User: The target is a 4Fe-4S binding protein from the Terrabacteria group: MSASISDACITCGACVWECPNGAIVPGDPRPVVTAGRCTECYGFFGESQCVVVCPANAIDIALEPVEELAHRFSGLYPGRAPQDTWIWRRTAPAEPG
The starting binder is an antibody Fv: VH: QVQLVQSGAEVKKPGASVKVSCKASGYTFISIAINWVRQAPGQGLEWIGVIRTHSGLPWLDQKFKDRVTITVDKSTSTAYMELSSLRSEDTAVYYCARGSWDYPAFAYWGQGTLVTVSS VL: EIVLTQSPATLSLSPGERATLSCRASESIDDDPGVELNWFQQKPGQPPKLLIHATSTLASGVPSRFSGSGSGTDFTLTISSLEPEDFAVYFCQQTDPNSSTFGGGTKVEIK

Folding the sequences together gives this model.
Amino acid sequence: MSASISDACITCGACVWECPNGAIVPGDPRPVVTAGRCTECYGFFGESQCVVVCPANAIDIALEPVEELAHRFSGLYPGRAPQDTWIWRRTAPAEPG
Amino acid sequence: QVQLVQSGAEVKKPGASVKVSCKASGYTFISIAINWVRQAPGQGLEWIGVIRTHSGLPWLDQKFKDRVTITVDKSTSTAYMELSSLRSEDTAVYYCARGSWDYPAFAYWGQGTLVTVSS
Amino acid sequence: EIVLTQSPATLSLSPGERATLSCRASESIDDDPGVELNWFQQKPGQPPKLLIHATSTLASGVPSRFSGSGSGTDFTLTISSLEPEDFAVYFCQQTDPNSSTFGGGTKVEIK
Repeated sequence: MSASISDACITCGACVWECPNGAIVPGDPRPVVTAGRCTECYGFFGESQCVVVCPANAIDIALEPVEELAHRFSGLYPGRAPQDTWIWRRTAPAEPG
Repeated sequence: QVQLVQSGAEVKKPGASVKVSCKASGYTFISIAINWVRQAPGQGLEWIGVIRTHSGLPWLDQKFKDRVTITVDKSTSTAYMELSSLRSEDTAVYYCARGSWDYPAFAYWGQGTLVTVSS
Repeated sequence: EIVLTQSPATLSLSPGERATLSCRASESIDDDPGVELNWFQQKPGQPPKLLIHATSTLASGVPSRFSGSGSGTDFTLTISSLEPEDFAVYFCQQTDPNSSTFGGGTKVEIK
């Protein structure tokens, strides 16, 4: 699983609604990540939007290989191309310079 | 209290474009997605797309991907839907809607905006 | 893409009768916790009103005569005893974070 949500979470719901994959659903005591749906925003953004929007900084990303994330994207959205707005994670190789 | 207030009715000619606004108020965080739905007279509901209000990330039904643009202005808490190359079959009431903070079902709807396309 | 098929298209009933409305999904929706099956009521000139979300959970302020059930591909909205204000069109909806689909609707009308 790429993302995890710690007990610093204040249950504001922002990560649920900003996730482009629907990988984060409401839960008790805090939102729960559905591992099969998280691409770390591959195909949408260069960085995980749940981390960007979390006011409590409660979300950590355990990075996965891009090849695995691309495969997962293709499985979630058959026939759809990744959006051109994605490029790299914050820690991606220095390909763009 | 949560409110979604849409712009007023529009009359357009075929080939023109229309831009409908949806101003949100009554809730304190900016990150609940706004959906757009339309309903032709006497017909069912048709989902157009969604936009994530913090990131501005839209996702459209494939039927609309070439003619619809969905945007947000975070400073005014307003979502917009623009439909181009209008045809007579685009005559419909256009709604904005959002889920609850804790479930995706569309609990809140705007009042609707009638768009009439006629020659 | 999930297609929702509602049946019947029209129910002609009298006040006090039980209404049973069906919604069938082209694919099972049980396997994804981010996907919900919802029910809406719509009266002429009004936006849809949420009745039930997540198959069976009543929305705030909805009378207990409304209930929802189902799983997999088959879902049901039940109105245990029709009131005059219940004669309306009912839509089922499947929604996930990047799509939403509505059924074609069932009109409940006075016999």
Where do they meet?

Advisor: Heavy-chain loops cover target W17 through P20 and reach F44, F45, Y77 and R80, while the light chain meets P20 through G22, R37 and Y77. Numbering is sequential along each chain. All structures and outcomes here are computed, not measured. Each candidate is built on and compared with the incumbent, the best design so far.

User: What does heavy-chain H54→E/L57→Y do to complex formation?

Advisor: It is predicted to be strongly disfavoured, and no reliable pose emerges. In CDR-H2, H54 lies against target E18 and V53, and L57 against P20, F44 and F45. A glutamate beside E18 may be repelled, though the changes are not separated here.

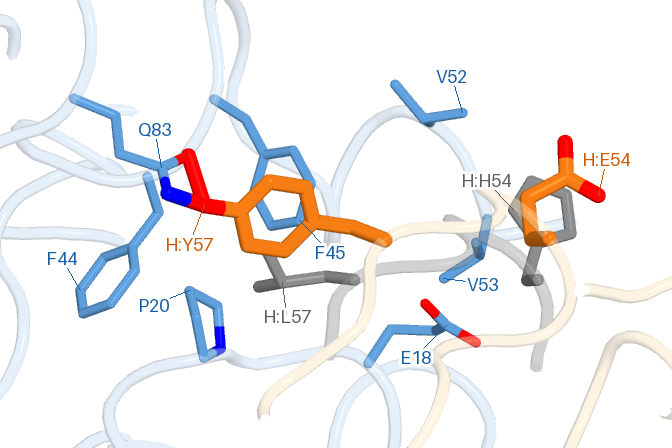
Heavy-chain H54→E/L57→Y near target E18, F44 and F45, with old side chains gray, new ones orange and target residues blue. In every panel, a dashed line is a polar contact in that particular model; the description keeps to bonds found in a majority of the models.

User: Would heavy-chain I32→V/R52→N strengthen the grip?

Advisor: No, the predicted grip is far weaker, with no dependable pose. I32 in CDR-H1 touches target W17, while R52 in CDR-H2 rests on E18 and P20 and hydrogen-bonds to the C19 backbone. Both replacements are shorter and may not reach.

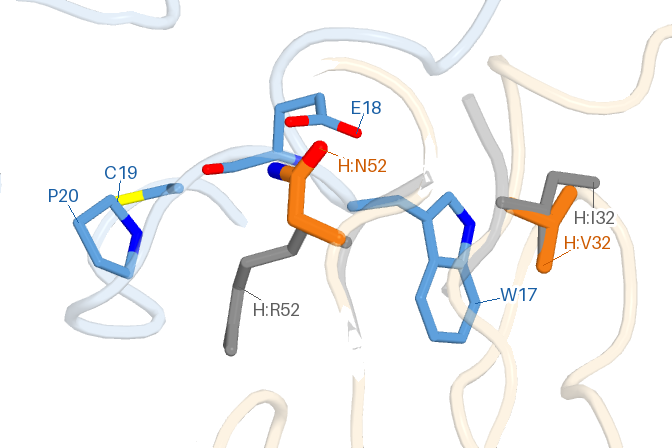
Heavy-chain I32→V/R52→N overlaid on the incumbent's pose, near target W17 through P20.

User: Does heavy-chain R52→N with light-chain D32→E weaken or strengthen binding?

Advisor: It weakens predicted binding greatly, leaving the pose unresolved. D32 in CDR-L1 forms a salt bridge with target R37, and glutamate keeps that charge. Suspicion therefore falls on R52→N, shared with the previous candidate but never tried alone.

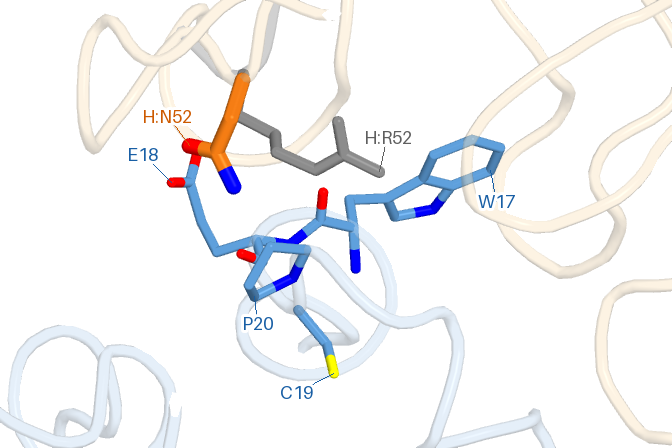
Heavy-chain R52→N overlaid on the incumbent's pose, near target E18, C19 and P20.

User: How does heavy-chain A33→G/G99→D affect complex formation?

Advisor: The prediction goes against it, and the pose is uncertain. A33 in CDR-H1 and G99 in CDR-H3 only graze target W17, so their contacts explain little. Glycine might loosen one loop, or aspartate crowd the other.

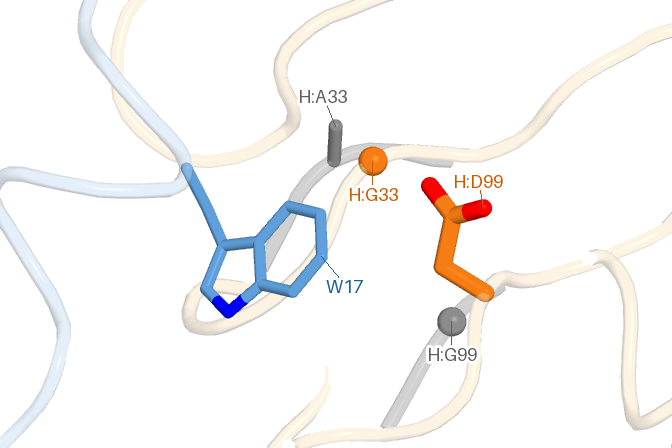
Heavy-chain A33→G/G99→D beside target W17.

User: Would heavy-chain F29→L/W59→S tighten the hold?

Advisor: No, the modelled hold is much weaker, with no credible pose. F29 in CDR-H1 has no consistent target contact, but W59 in CDR-H2 spreads across target F44, Y77 and R80. Serine probably cannot replace that broad ring, though F29 may also support its own loop.

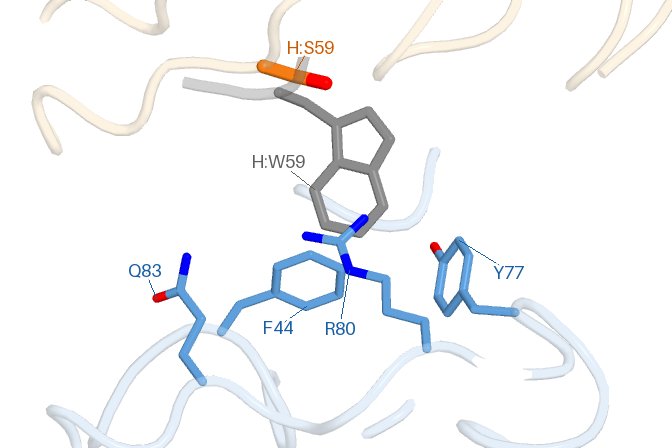
Heavy-chain W59→S near target F44, Y77 and R80.

User: Is binding weaker or stronger with light-chain N98→F?

Advisor: Far weaker in the prediction, which finds no convincing pose. N98 in CDR-L3 hydrogen-bonds to target Y77 and the P20 backbone. A phenyl ring can make neither bond and is bulkier, so this spot seems to need a compact polar group.

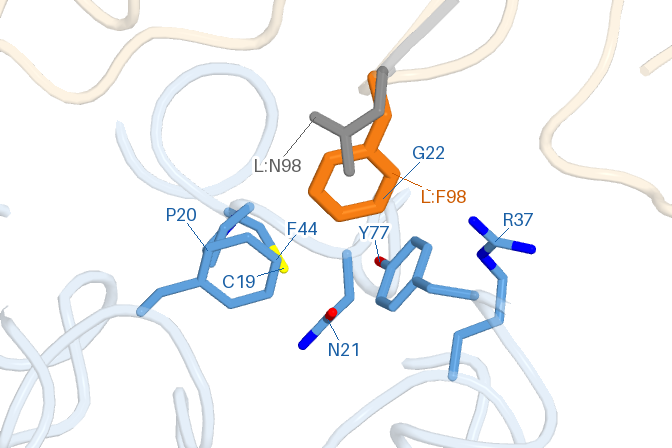
Light-chain N98→F overlaid on the incumbent's pose, near target P20 and Y77.

User: What is the outlook for the complex with light-chain P97→S?

Advisor: Its formation is predicted to be disfavoured, and the pose is unsettled. P97 sits against target N21 and G22. Proline may both supply a snug surface and stiffen CDR-L3, holding the neighbouring N98 in place.

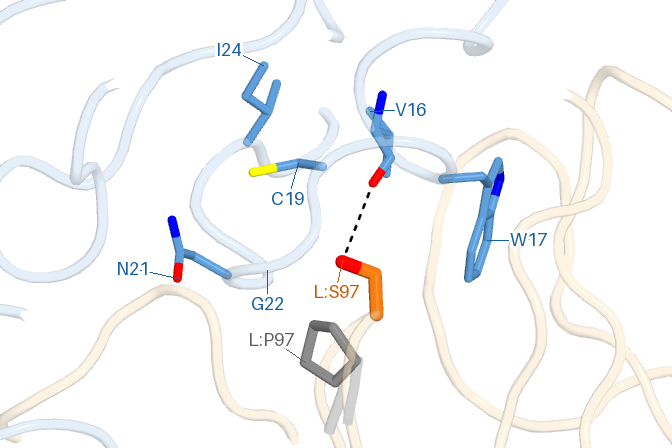
Light-chain P97→S near target N21 and G22.

User: Would heavy-chain I32→F/P104→R improve the grip?

Advisor: Yes, predicted binding strengthens, making this the incumbent. F32 keeps the contact with target W17, now ring against ring. In CDR-H3, P104 only brushes W17, whereas R104 lies against it and hydrogen-bonds to the I24 backbone. Together they seem to outweigh the loss of two framework contacts with target R80, a backbone hydrogen bond from heavy-chain L60 and packing from Q62.

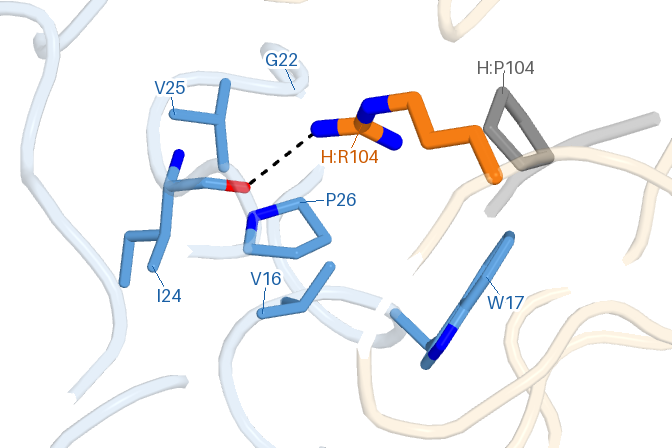
Heavy-chain P104→R near target W17 and I24.

User: Does heavy-chain S31→A/S55→V weaken or strengthen binding?

Advisor: It sharply weakens predicted binding, and no trustworthy pose remains. S31 in CDR-H1 touches target A14. S55 in CDR-H2 touches F45 and hydrogen-bonds to E18 through both backbone and side chain. Valine lacks that hydroxyl, making it the likelier cause.

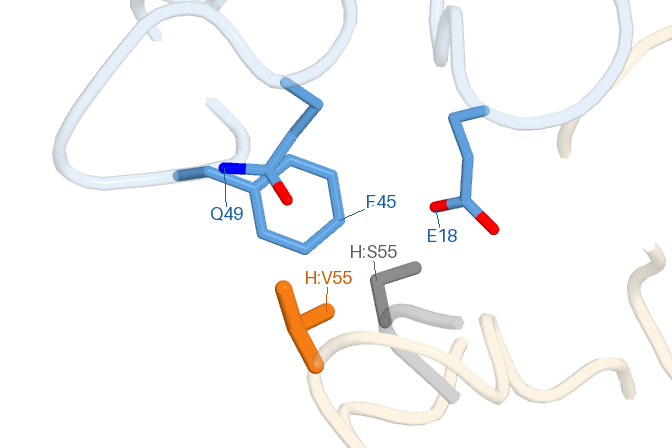
Heavy-chain S55→V near target E18 and F45.

User: What does heavy-chain L57→Y alone do to complex formation?

Advisor: It is predicted to be favoured, so this becomes the incumbent. Tyrosine retains leucine's contacts with target F44 and F45, loses P20 in this model and adds a hydrogen bond to R80. A ring with a polar tip seems to suit this aromatic patch bordered by arginine. That points to H54→E in the first candidate's loss, although the background differs.

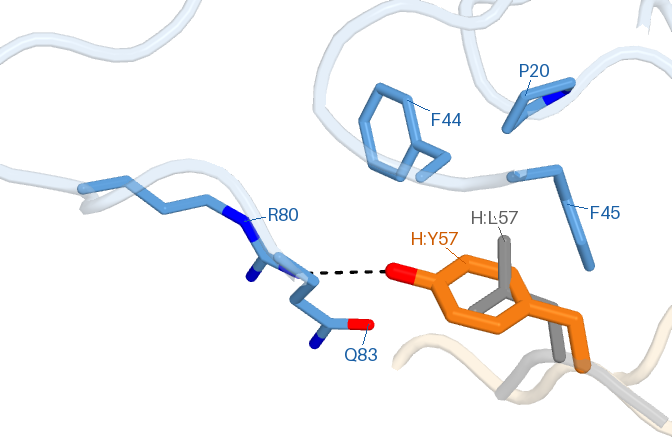
Heavy-chain L57→Y near target F44, F45 and R80.

User: Would heavy-chain S100→M/W101→T strengthen the hold?

Advisor: No, the predicted hold weakens. In CDR-H3, M100 keeps serine's backbone hydrogen bond to target W17. T101 gives up tryptophan's contact with T11 but adds a backbone bond to W17, and heavy-chain D102 now meets target P26. These contacts do not explain the decline.

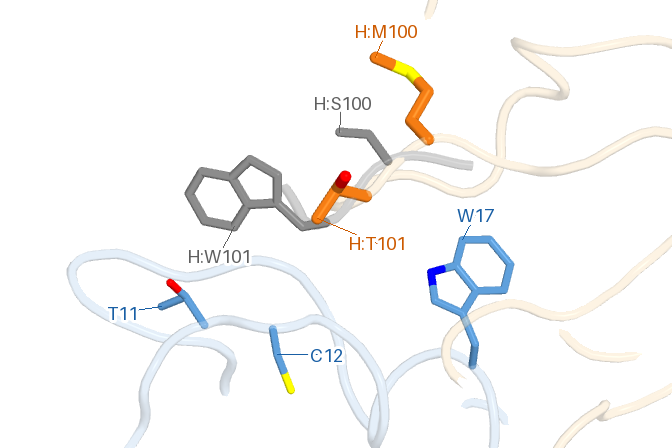
Heavy-chain S100→M/W101→T near target T11 and W17.

User: Is binding weaker or stronger with heavy-chain S31→Y/W101→T?

Advisor: Stronger, as modelled, and this takes over as incumbent. Y31 extends serine's contact with target A14 to C12, while T101 only skims T11, C12 and P26. Heavy-chain T53 loses its backbone bond to target E18. Tyrosine's extra surface may help, but neither change is isolated. Since T101 is tolerated here, S100→M may explain the previous decline.

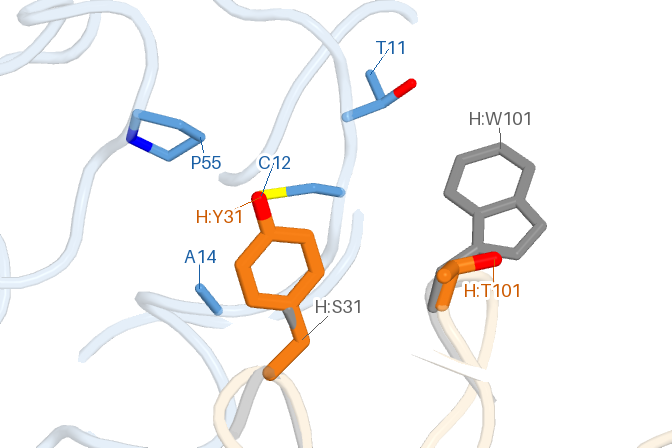
Heavy-chain S31→Y/W101→T near target T11, C12 and A14.

User: How does heavy-chain Y31→N/Y103→T affect complex formation?

Advisor: It is predicted to be essentially unaffected, so the incumbent stays. N31 keeps target A14 but loses C12. Position 103 in CDR-H3 grazes W17 and P26 with either side chain, and heavy-chain R104 gains contact with P26. Neither tyrosine appears essential, unless opposing effects cancel.

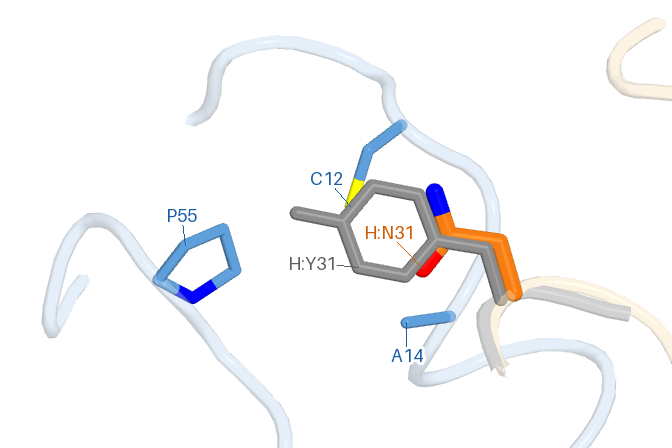
Heavy-chain Y31→N near target C12 and A14.

User: Would heavy-chain S55→L/Y57→K firm up the grip?

Advisor: No, the expected grip is far weaker, without a reliable pose. Leucine, like valine, lacks the hydroxyl that bonds to target E18. Lysine replaces the ring that, in the incumbent, covers P20, F44 and F45, and it may be repelled by R80. Either could be responsible.

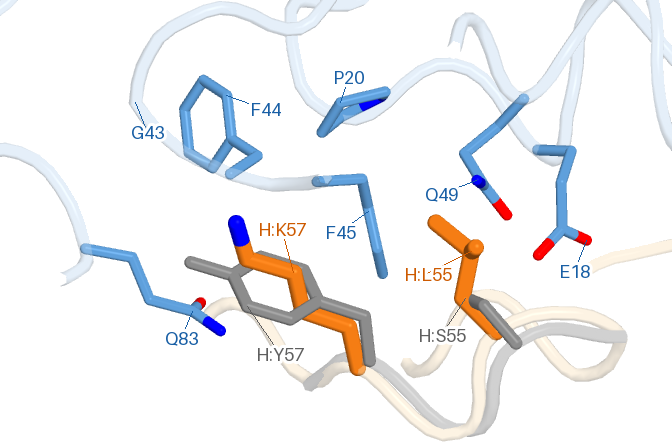
Heavy-chain S55→L/Y57→K overlaid on the incumbent's pose, near target E18, F44 and F45.

User: Does heavy-chain F32→W/R104→I weaken or strengthen binding?

Advisor: It weakens predicted binding greatly. Both positions still touch target W17, and I104 meets P26, but the hydrogen bond to the I24 backbone disappears. Heavy-chain Y31 also loses C12, heavy-chain Y57 its bond to R80, and light-chain D96 its salt bridge with R37. Such scattered losses suggest a shifted fit, from tryptophan's bulk, arginine's removal or both.

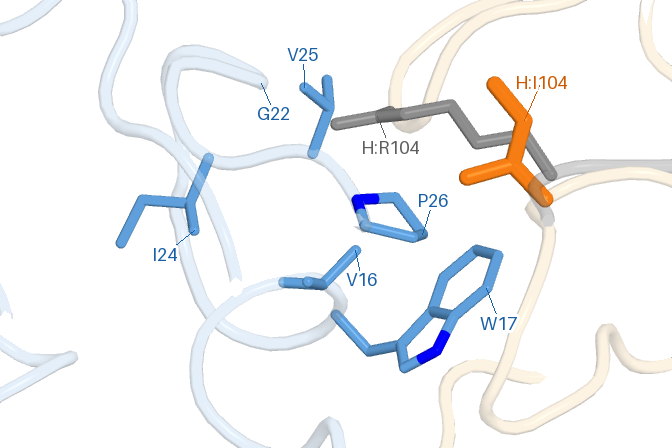
Heavy-chain R104→I near target W17, I24 and P26.

User: Which design comes out best?

Advisor: The one carrying heavy-chain S31→Y/I32→F/L57→Y/W101→T/P104→R, with the light chain unchanged. Its predicted binding is far better than the start's, and its interface is modelled with moderate confidence.

Its sequence is: VH: QVQLVQSGAEVKKPGASVKVSCKASGYTFIYFAINWVRQAPGQGLEWIGVIRTHSGYPWLDQKFKDRVTITVDKSTSTAYMELSSLRSEDTAVYYCARGSTDYRAFAYWGQGTLVTVSS VL: EIVLTQSPATLSLSPGERATLSCRASESIDDDPGVELNWFQQKPGQPPKLLIHATSTLASGVPSRFSGSGSGTDFTLTISSLEPEDFAVYFCQQTDPNSSTFGGGTKVEIK

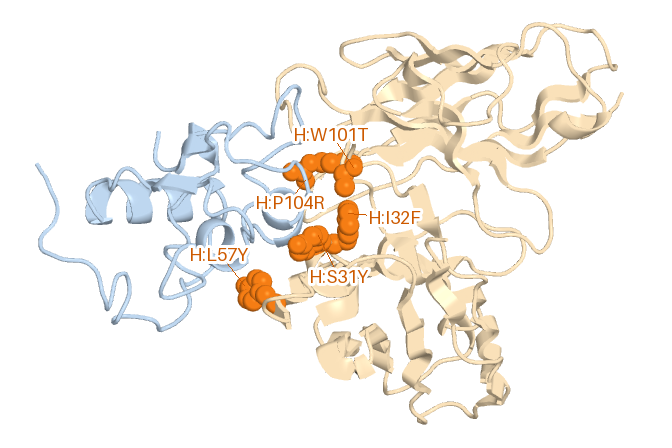
The final complex, with the target pale blue, the binder pale orange and side chains that differ from the start as orange spheres.

User: What does this target want from a binder?

Advisor: The predictions favour packing around its exposed rings, backed by hydrogen bonds. Target W17 suits heavy-chain F32 together with R104, whose long side chain also reaches the I24 backbone. Target E18 through P20 suits heavy-chain R52, H54 and a small hydroxyl at S55. The F44, F45, Y77 and R80 patch suits aromatics at heavy-chain Y57 and W59. On the light chain, the models favour rigid P97, compact polar N98, and acidic D32 and D96 facing target R37. Heavy-chain positions 31, 101 and 103 look more permissive.

They argue against an acid at heavy-chain 54, greasy side chains at 55, lysine at 57, shortening R52 or W59, and pairing W32 with I104, as well as serine at light-chain 97 or phenylalanine at 98. Only heavy-chain L57→Y and those two light-chain changes are isolated, so the other preferences are less certain.